# Fitting a helical minibinder to a VapC45 PIN-like domain

The site posed the problem of covering a largely nonpolar surface with charges around its rim. Alanine, proline, leucine and isoleucine side chains offered few hydrogen-bonding partners, while the nearby arginines and acidic residues would ordinarily need water or a polar partner. The target was a VapC45 PIN-like domain-containing protein from Hyphomicrobiales, possibly a single domain of it, and the binder had 94 residues.

Target sequence: MKLLVDHNLSPAIARALQPLYPDHTFQALKDRFPPDTSDVDWMTELDRESGWAVLTKDLRIQSRPHERLALDRSKIVFFFLEGAWRKYSVPEAAARLIRLVPLMAKTVDIADRGRFALPINAGSKLRPHRD

Starting binder: MKKRVAQYFLRRYRRLVKKIKKVFEEDLSAEEEYREVREALRELDKLMEEIEEEMEYEDGEEKEELERILNQLKDLREFLIEWKRELRKRMKRQ

Modelled complex:
């Protein structure tokens, strides 16, 4: 799995996960792309390679028709941190994500696209993200 | 078959990572987890020290691979220090 950590999350999440999962790739969007890179542009770049997913709290791109079309065409899996996730400190979020990486990797391996809400507990099932 | 020193340290790195992931996967009390994280940091510091010493005797691809492992261990160390701090806060709330 290749996971991009969106602007609305700390790059420290990627740095915590990467050493624990050396066979996966974790990158912060802030570290890989210039700060003024549009959502369409970085999604287009990710779509050149298979196996990319995005971890985010919110995907603002859904609000504009042109950007929504690019999102709908992309072969990217999105994982959303909703509800209780928004209260966690960066170390707490990273600690919980450590348990979820296998589920995320399996999801990316099976699906070529989709938008999913991450559960807070590793034993729970993924649910579709609701707009 | 000739074993490389970087392969030796990569195996130790993977073994340590496996132990650390188990700490996060188990249902430990905050006190138990704090002890496990402290032990993990001690093992991690020892491994980093050994890699740094070995890098003084290596060059080329071998040194570059050791440096990649070392950088991963530095990132892991930083996270474990922050997580240890979080656990300490939880222990004080009890």
């Amino acid at each position: 799995m290749k996971l991009l950590v969106d602007h609305n999350l700390s790059p420290a999440i990627a740095r915590a996960l990467q050493p624990l999962y050396p066979d996966h790739t974790f990158q912060a969007l802030k570290d890989r792309f210039p700060p003024d890179t549009s959502d369409v542009d970085w999604m287009t770049e990710l779509d050149r390679e298979s196996g990319w997913a995005v971890l985010t709290k919110d995907l603002r791109i859904q609000s504009r028709p042109h950007e929504r079309l690019a999102l709908d065409r992309s072969k990217i899996v999105f994982f959303f941190l909703e509800g209780a996730w928004r209260k966690y400190s960066v170390p707490e979020a990273a600690a919980r994500l450590i348990r979820l990486v296998p589920l995320m990797a399996k999801t990316v391996d099976i699906a070529d696209r989709g938008r999913f809400a991450l559960p807070i507990n590793a034993g729970s099932k993924l649910r579709p993200h609701r707009d | 078959m000739k074993k490389r020193v970087a392969q030796y340290f990569l195996r130790r790195y993977r073994r340590l990572v496996k132990k650390i992931k188990k700490v996060f996967e188990e249902d430990l009390s905050a006190e138990e987890e704090y002890r496990e994280v402290r032990e993990a940091l001690r093992e991690l510091d020892k491994l980093m020290e050994e890699i740094e010493e070995e890098m003084e005797y290596e060059d080329g691809e071998e040194k570059e691979e050791l440096e990649r492992i070392l950088n991963q261990l530095k990132d892991l160390r930083e996270f474990l220090i922050e997580w240890k701090r979080e656990l300490r806060k939880r222990m004080k709330r009890q």

All structures and binding effects described here were computed, not measured.

At the start, the binder's first helix lay along target Pro19 to Asp23 and reached Ala95, Ile98 and Arg99. Its third helix covered target Ala16, Pro19, Leu20 and the stretch from Pro91 to Ile98. A script chose the substitutions, and each candidate was made from the best design so far, called the parent. Below, substitutions are always in the binder.

## The two contact helices

Scoring of Phe24Leu with Glu86Pro against the target placed its predicted binding far below the parent's. Binder Phe24 had rested on target Ala95 and Ile98, and Glu86 had sat near the like charge of target Glu92. The candidate could not be placed reliably on the target. Leucine offers less surface than phenylalanine and proline disrupts helices, so either could have been responsible.

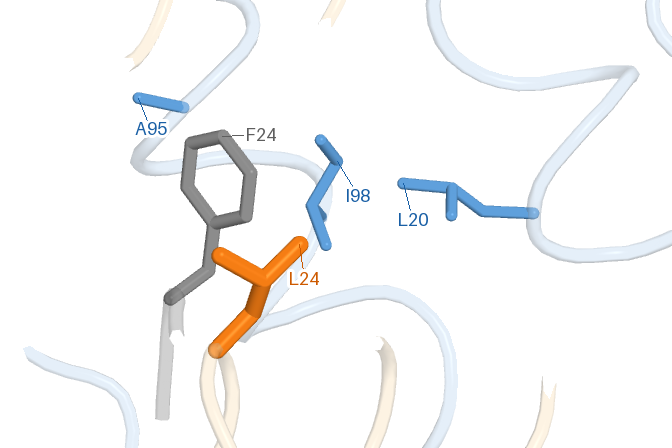
Phe24Leu beside target Leu20, Ala95 and Ile98, with the old side chain in gray, the new one in orange and the target's residues in blue. Throughout, dashed lines are the polar contacts of just the one model drawn; some don't hold up in repeat predictions, and the text doesn't count them.

There was reason to expect that Val17Ala with Gln72Ser made binding stronger. Binder Ala17 still packed against target Leu20, Ser72 only grazed target Pro19 where glutamine had packed, and binder Arg14 gained contact with target Pro22. Smaller side chains may have let the helices settle better, though their effects were not separated. This candidate became the parent.

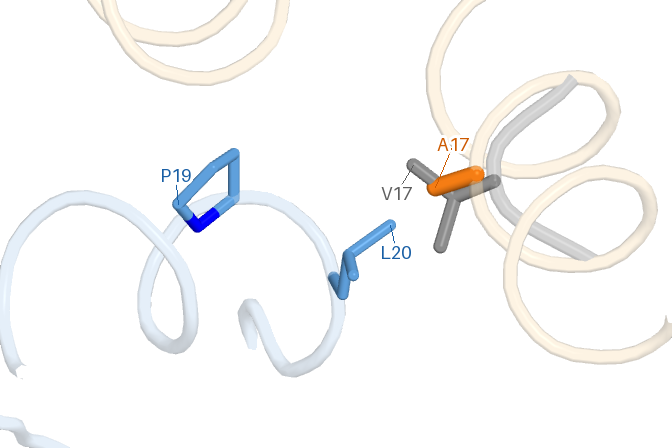
Val17Ala near target Pro19 and Leu20.

In essence, Arg14Leu, Phe24Tyr, Asp27Lys and Asp75Glu together greatly reduced predicted binding. No dependable complex emerged. The substitutions removed the binder's side of the salt bridges to target Asp23 and Arg99, added a hydroxyl to the ring on target Ala95 and Ile98, and lengthened the acid beside target Arg15. Putting lysine opposite Arg99 was a plausible cause, but only one of several.

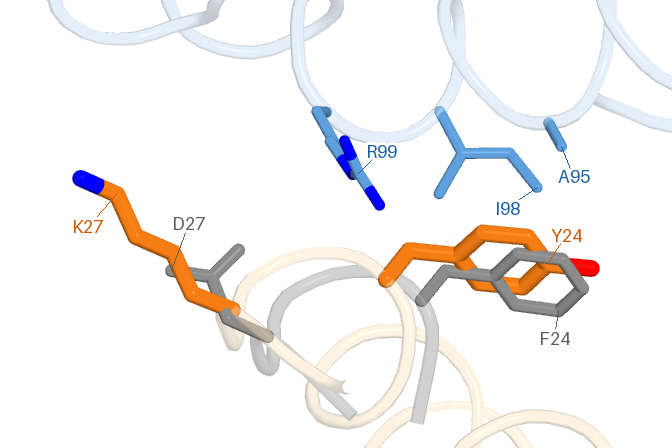
Phe24Tyr and Asp27Lys near target Ala95, Ile98 and Arg99.

Our calculations indicated that Lys21Ser strongly disfavored complex formation. In the first helix, binder Lys21 had packed on target Leu20 and Tyr21 and hydrogen-bonded to the Leu20 backbone. Serine kept only the Tyr21 contact, and the links from binder Glu25 and Asp27 to target Arg99 also disappeared. The position appeared to need a longer reach.

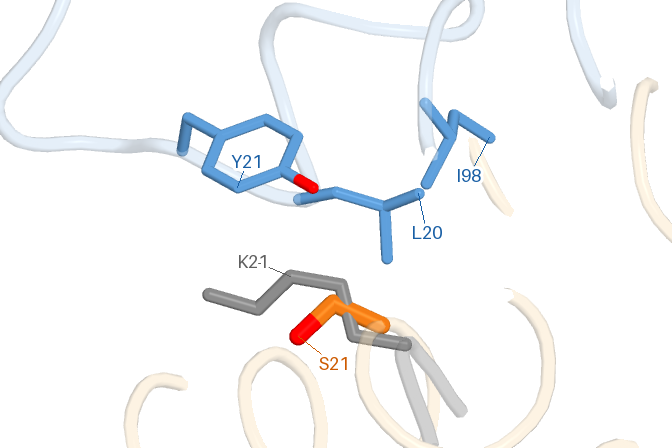
Lys21Ser beside target Leu20, Tyr21 and Ile98.

With Tyr13Trp, Glu25Lys, Phe79Ile and Arg90Leu introduced, predicted affinity fell steeply. The binder's position became uncertain, leaving no new contacts to interpret. In the parent, Tyr13 had gripped target Pro19, Glu25 had made a backbone hydrogen bond with target Arg99, Phe79 had covered the nonpolar patch around target Ala94, and Arg90 had paired with target Glu92. No single substitution could be blamed.

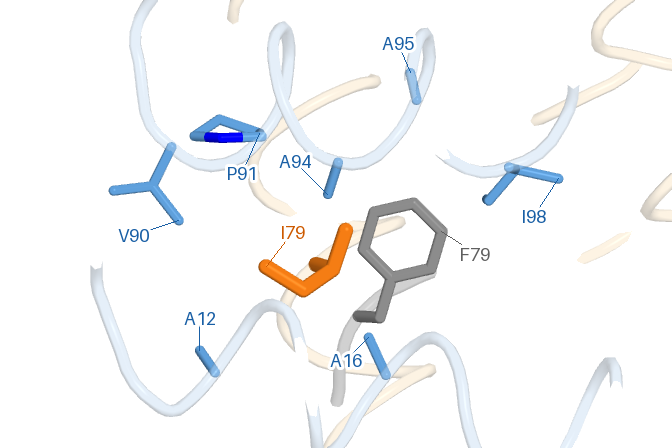
Phe79Ile among target residues including Ala16, Pro91, Ala94, Ala95 and Ile98.

## The third helix at target Pro91 and Glu92

Scoring of Trp83His placed it above the parent in predicted binding. Binder Trp83 had packed on target Pro91, Glu92 and Ala95, whereas histidine only brushed Pro91 and Ala95, and binder Glu86 now packed on Glu92. The contacts did not readily explain the gain, although a smaller, more polar ring may have suited this charged edge. His83 was carried forward.

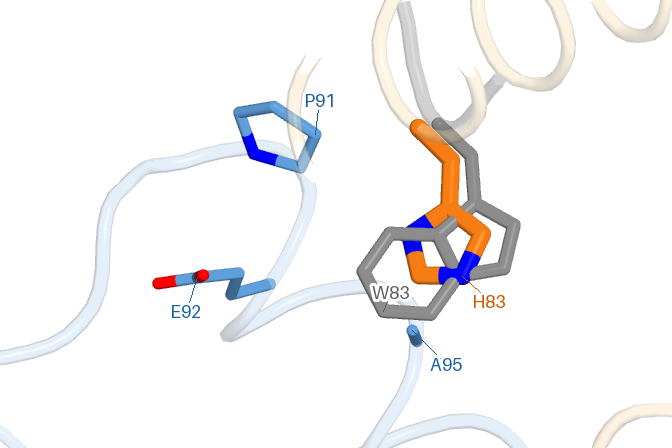
Trp83His beside target Pro91, Glu92 and Ala95.

There was reason to expect that Arg90Lys made binding neither stronger nor weaker. Binder Arg90 had only marginal contact with target Glu92 in this parent, and lysine formed a salt bridge with it. An ion pair at the rim competes with water, which may be why it brought no clear benefit. The parent kept arginine.

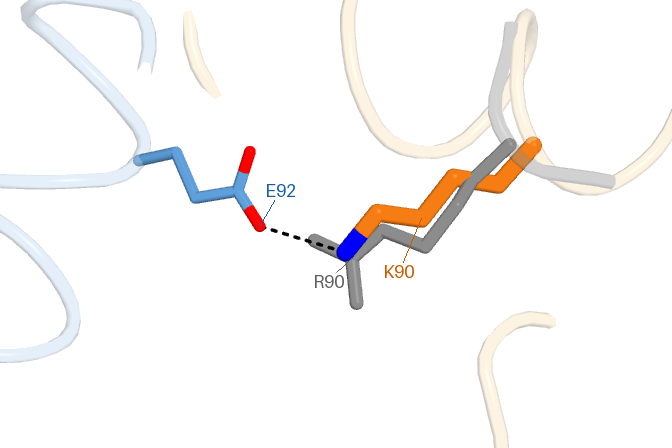
Arg90Lys opposite target Glu92.

## The first helix at target Leu20 and Arg99

What Lys21Ile did, in the models, was reduce binding. Isoleucine kept the packing on target Leu20 and Tyr21 and added Ile98, but could not make lysine's hydrogen bond to the Leu20 backbone. Binder Glu86 also lost its packing on target Glu92. In this parent, the added nonpolar contact apparently did not cover those losses, and the candidate was set aside.

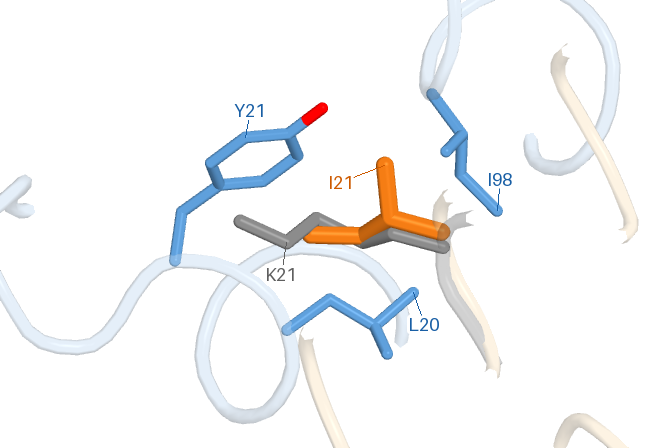
Lys21Ile beside target Leu20, Tyr21 and Ile98.

Our calculations indicated that Lys18Arg, Lys21Ile, Glu25Asn and Glu26Gln together favored complex formation. Binder Ile21 made the same contacts as in the preceding candidate, and Glu86 again lost its packing on target Glu92. Asn25 packed on target Arg99, which Glu25 had only skimmed, while Arg18 and Gln26 had no lasting target contact. Since Ile21 alone had scored worse, the gain appeared to depend on its companions, though on which was unresolved. All four passed into the new parent.

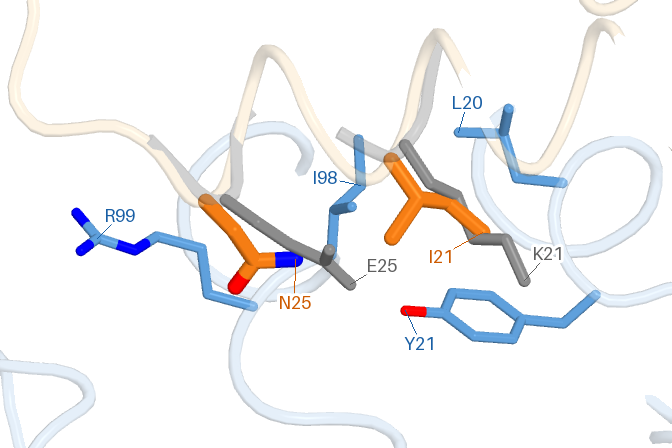
Lys21Ile and Glu25Asn near target Leu20, Tyr21, Ile98 and Arg99.

With Ile20Met introduced, computed affinity dropped sharply. Binder Ile20 had packed on target Leu20, which methionine hardly reached. Binder Ile21 also lost target Ile98, and Phe24 lost its backbone hydrogen bond with target Arg99. The compact, branched isoleucine probably seated this stretch of helix better than a flexible chain could.

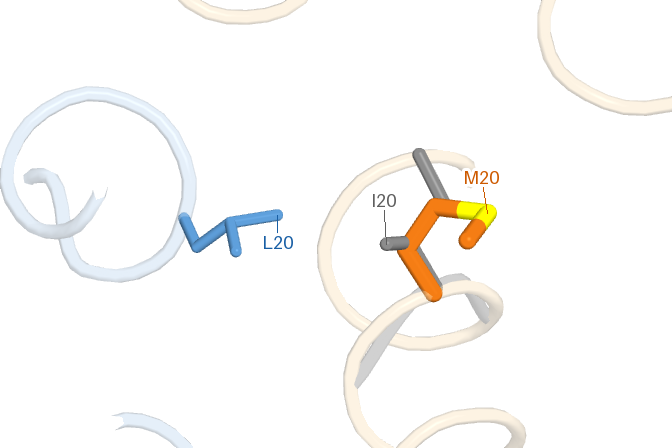
Ile20Met beside target Leu20.

## The rim near target Glu92 and Pro19

Scoring of Arg90Lys, now in the newer parent, placed its predicted binding about level with that parent's. Both side chains formed a salt bridge with target Glu92, although the backbone hydrogen bond between binder Phe24 and target Arg99 was lost in the candidate. Either cation seemed adequate, and Arg90 stayed.

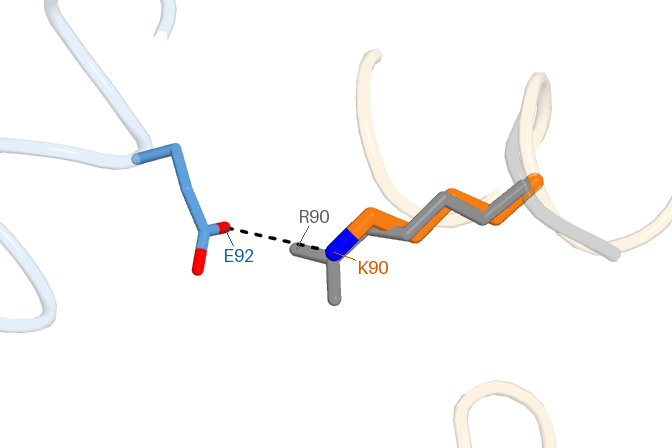
Arg90Lys near target Glu92.

There was reason to expect that Tyr13Leu with Lys63Tyr made binding much weaker. Binder Tyr13, in the first helix, had packed on target Pro19 and hydrogen-bonded to its backbone. Leucine kept only a glancing contact, and binder Phe24 lost its hydrogen bond with target Arg99. Position 63 made no steady contact either way, so Tyr13Leu was the likelier cause, though it was not isolated.

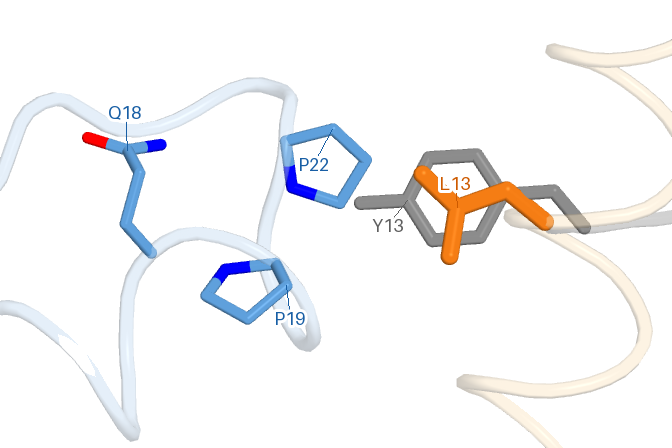
Tyr13Leu near target Gln18, Pro19 and Pro22.

The joint effect of Tyr13Phe, Phe24Met, Glu86Val and Gln94Arg was a large reduction in modelled binding. Binder Phe13 still packed on target Pro19 but lacked the hydroxyl for the hydrogen bond. Met24 kept target Ile98 and the Arg99 hydrogen bond but lost Ala95, and binder Ile21 lost Ile98. Val86 packed on target Pro91 and Glu92 without the charge repulsion, while Arg94 stayed clear of the target. Binder Arg90 came near the like charge of target Arg96. Any benefit from valine was evidently outweighed, and the parent stood.

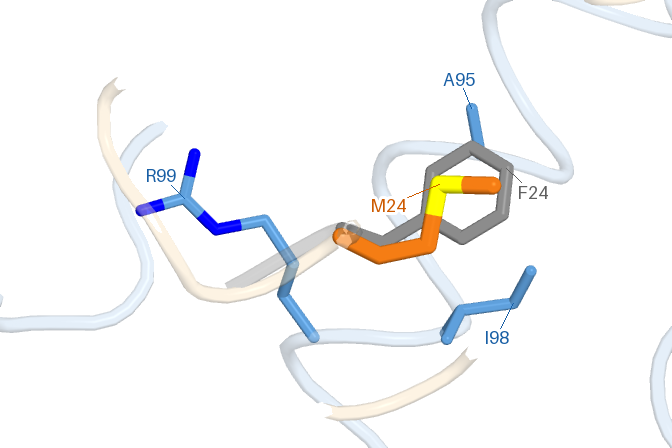
Phe24Met near target Ala95, Ile98 and Arg99.

## The nonpolar patch and the periphery

Our calculations indicated that Phe79Leu strongly disfavored complex formation. From the third helix, binder Phe79 had spanned target Ala16, Pro91, Ala94, Ala95 and Ile98. With leucine, no reliable binding arrangement was found, as had happened with the candidate containing Ile79. The small alanine side chains probably left a space that a broad ring filled better than an aliphatic group.

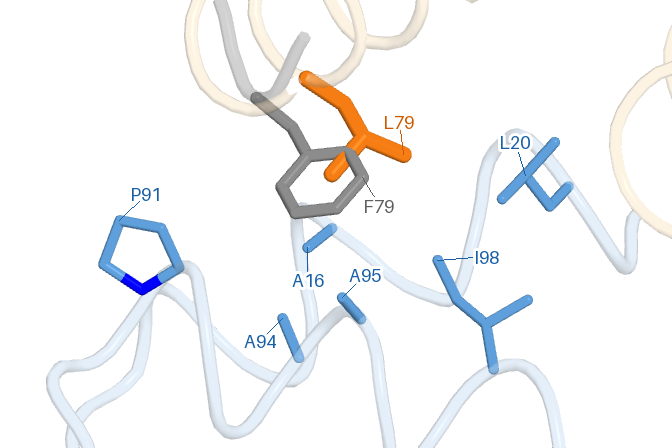
Phe79Leu among target Ala16, Leu20, Pro91, Ala94, Ala95 and Ile98.

With Glu52Arg and Arg88Lys introduced, predicted affinity held about steady. Neither position, in the binder's second and third helices respectively, had a persistent target contact before or after. That probably explained why even a charge reversal mattered little. Neither substitution was kept.

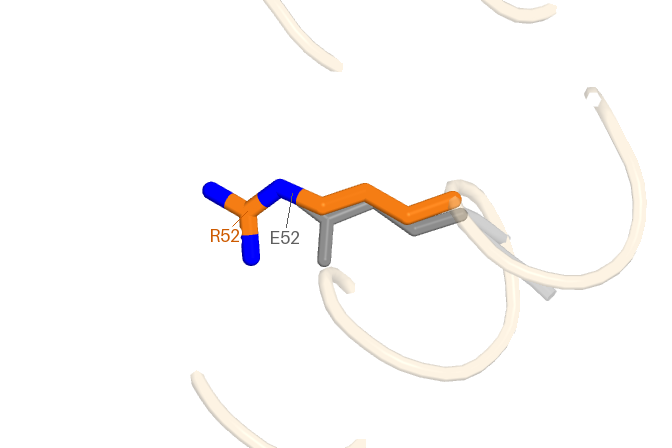
Glu52Arg, with no target residue close enough to be drawn.

Scoring of Tyr13Thr placed it far below the parent in predicted binding. Threonine made no steady target contact, giving up both the packing and the hydrogen bond at target Pro19, and binder Arg90 lost its salt bridge with target Glu92. A hydroxyl on so short a side chain apparently could not stand in for tyrosine's.

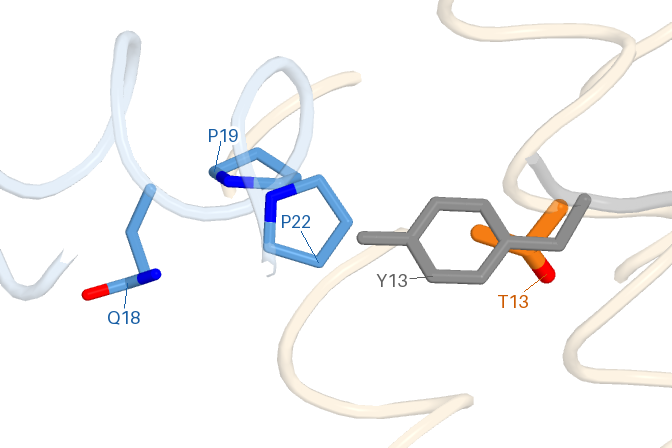
Tyr13Thr near target Gln18, Pro19 and Pro22.

## The interface as a whole

The best design carried Val17Ala, Lys18Arg, Lys21Ile, Glu25Asn, Glu26Gln, Gln72Ser and Trp83His. It was predicted to bind far better than the starting design, with a confidently modelled interface.

Final binder: MKKRVAQYFLRRYRRLARKIIKVFNQDLSAEEEYREVREALRELDKLMEEIEEEMEYEDGEEKEELERILNSLKDLREFLIEHKRELRKRMKRQ

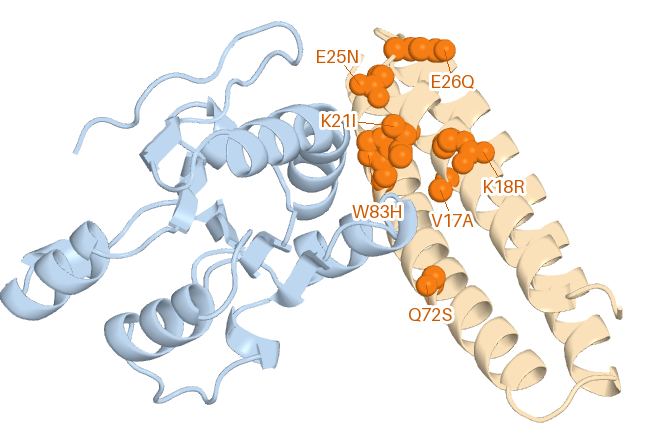
The whole final complex, with the target in pale blue, the binder in pale orange and the side chains that differ from the start as orange spheres.

The predictions favored a binder with Phe79 on the target's alanine-rich patch, branched Ile20 against target Leu20, and Tyr13 supplying both a ring and a hydrogen bond at target Pro19. Binder Leu76, never varied, also covered Pro19 and Leu20. Phe24 on target Ala95 and Ile98 seemed worth keeping, although it was only ever replaced alongside other residues. Binder position 21 needed to reach target Leu20, with lysine or, in company with the changes at 18, 25 and 26, isoleucine.

At the rim, the favored design paired binder Arg14 with target Asp23, Asp27 with target Arg99, and Arg90 with target Glu92, where lysine served about as well. Smaller side chains were preferred at binder position 83, and at 17 and 72 as a pair, so more contact was not always better. The clearest things to avoid, by these predictions, were leucine at 79, methionine at 20, and short side chains at 13 and 21.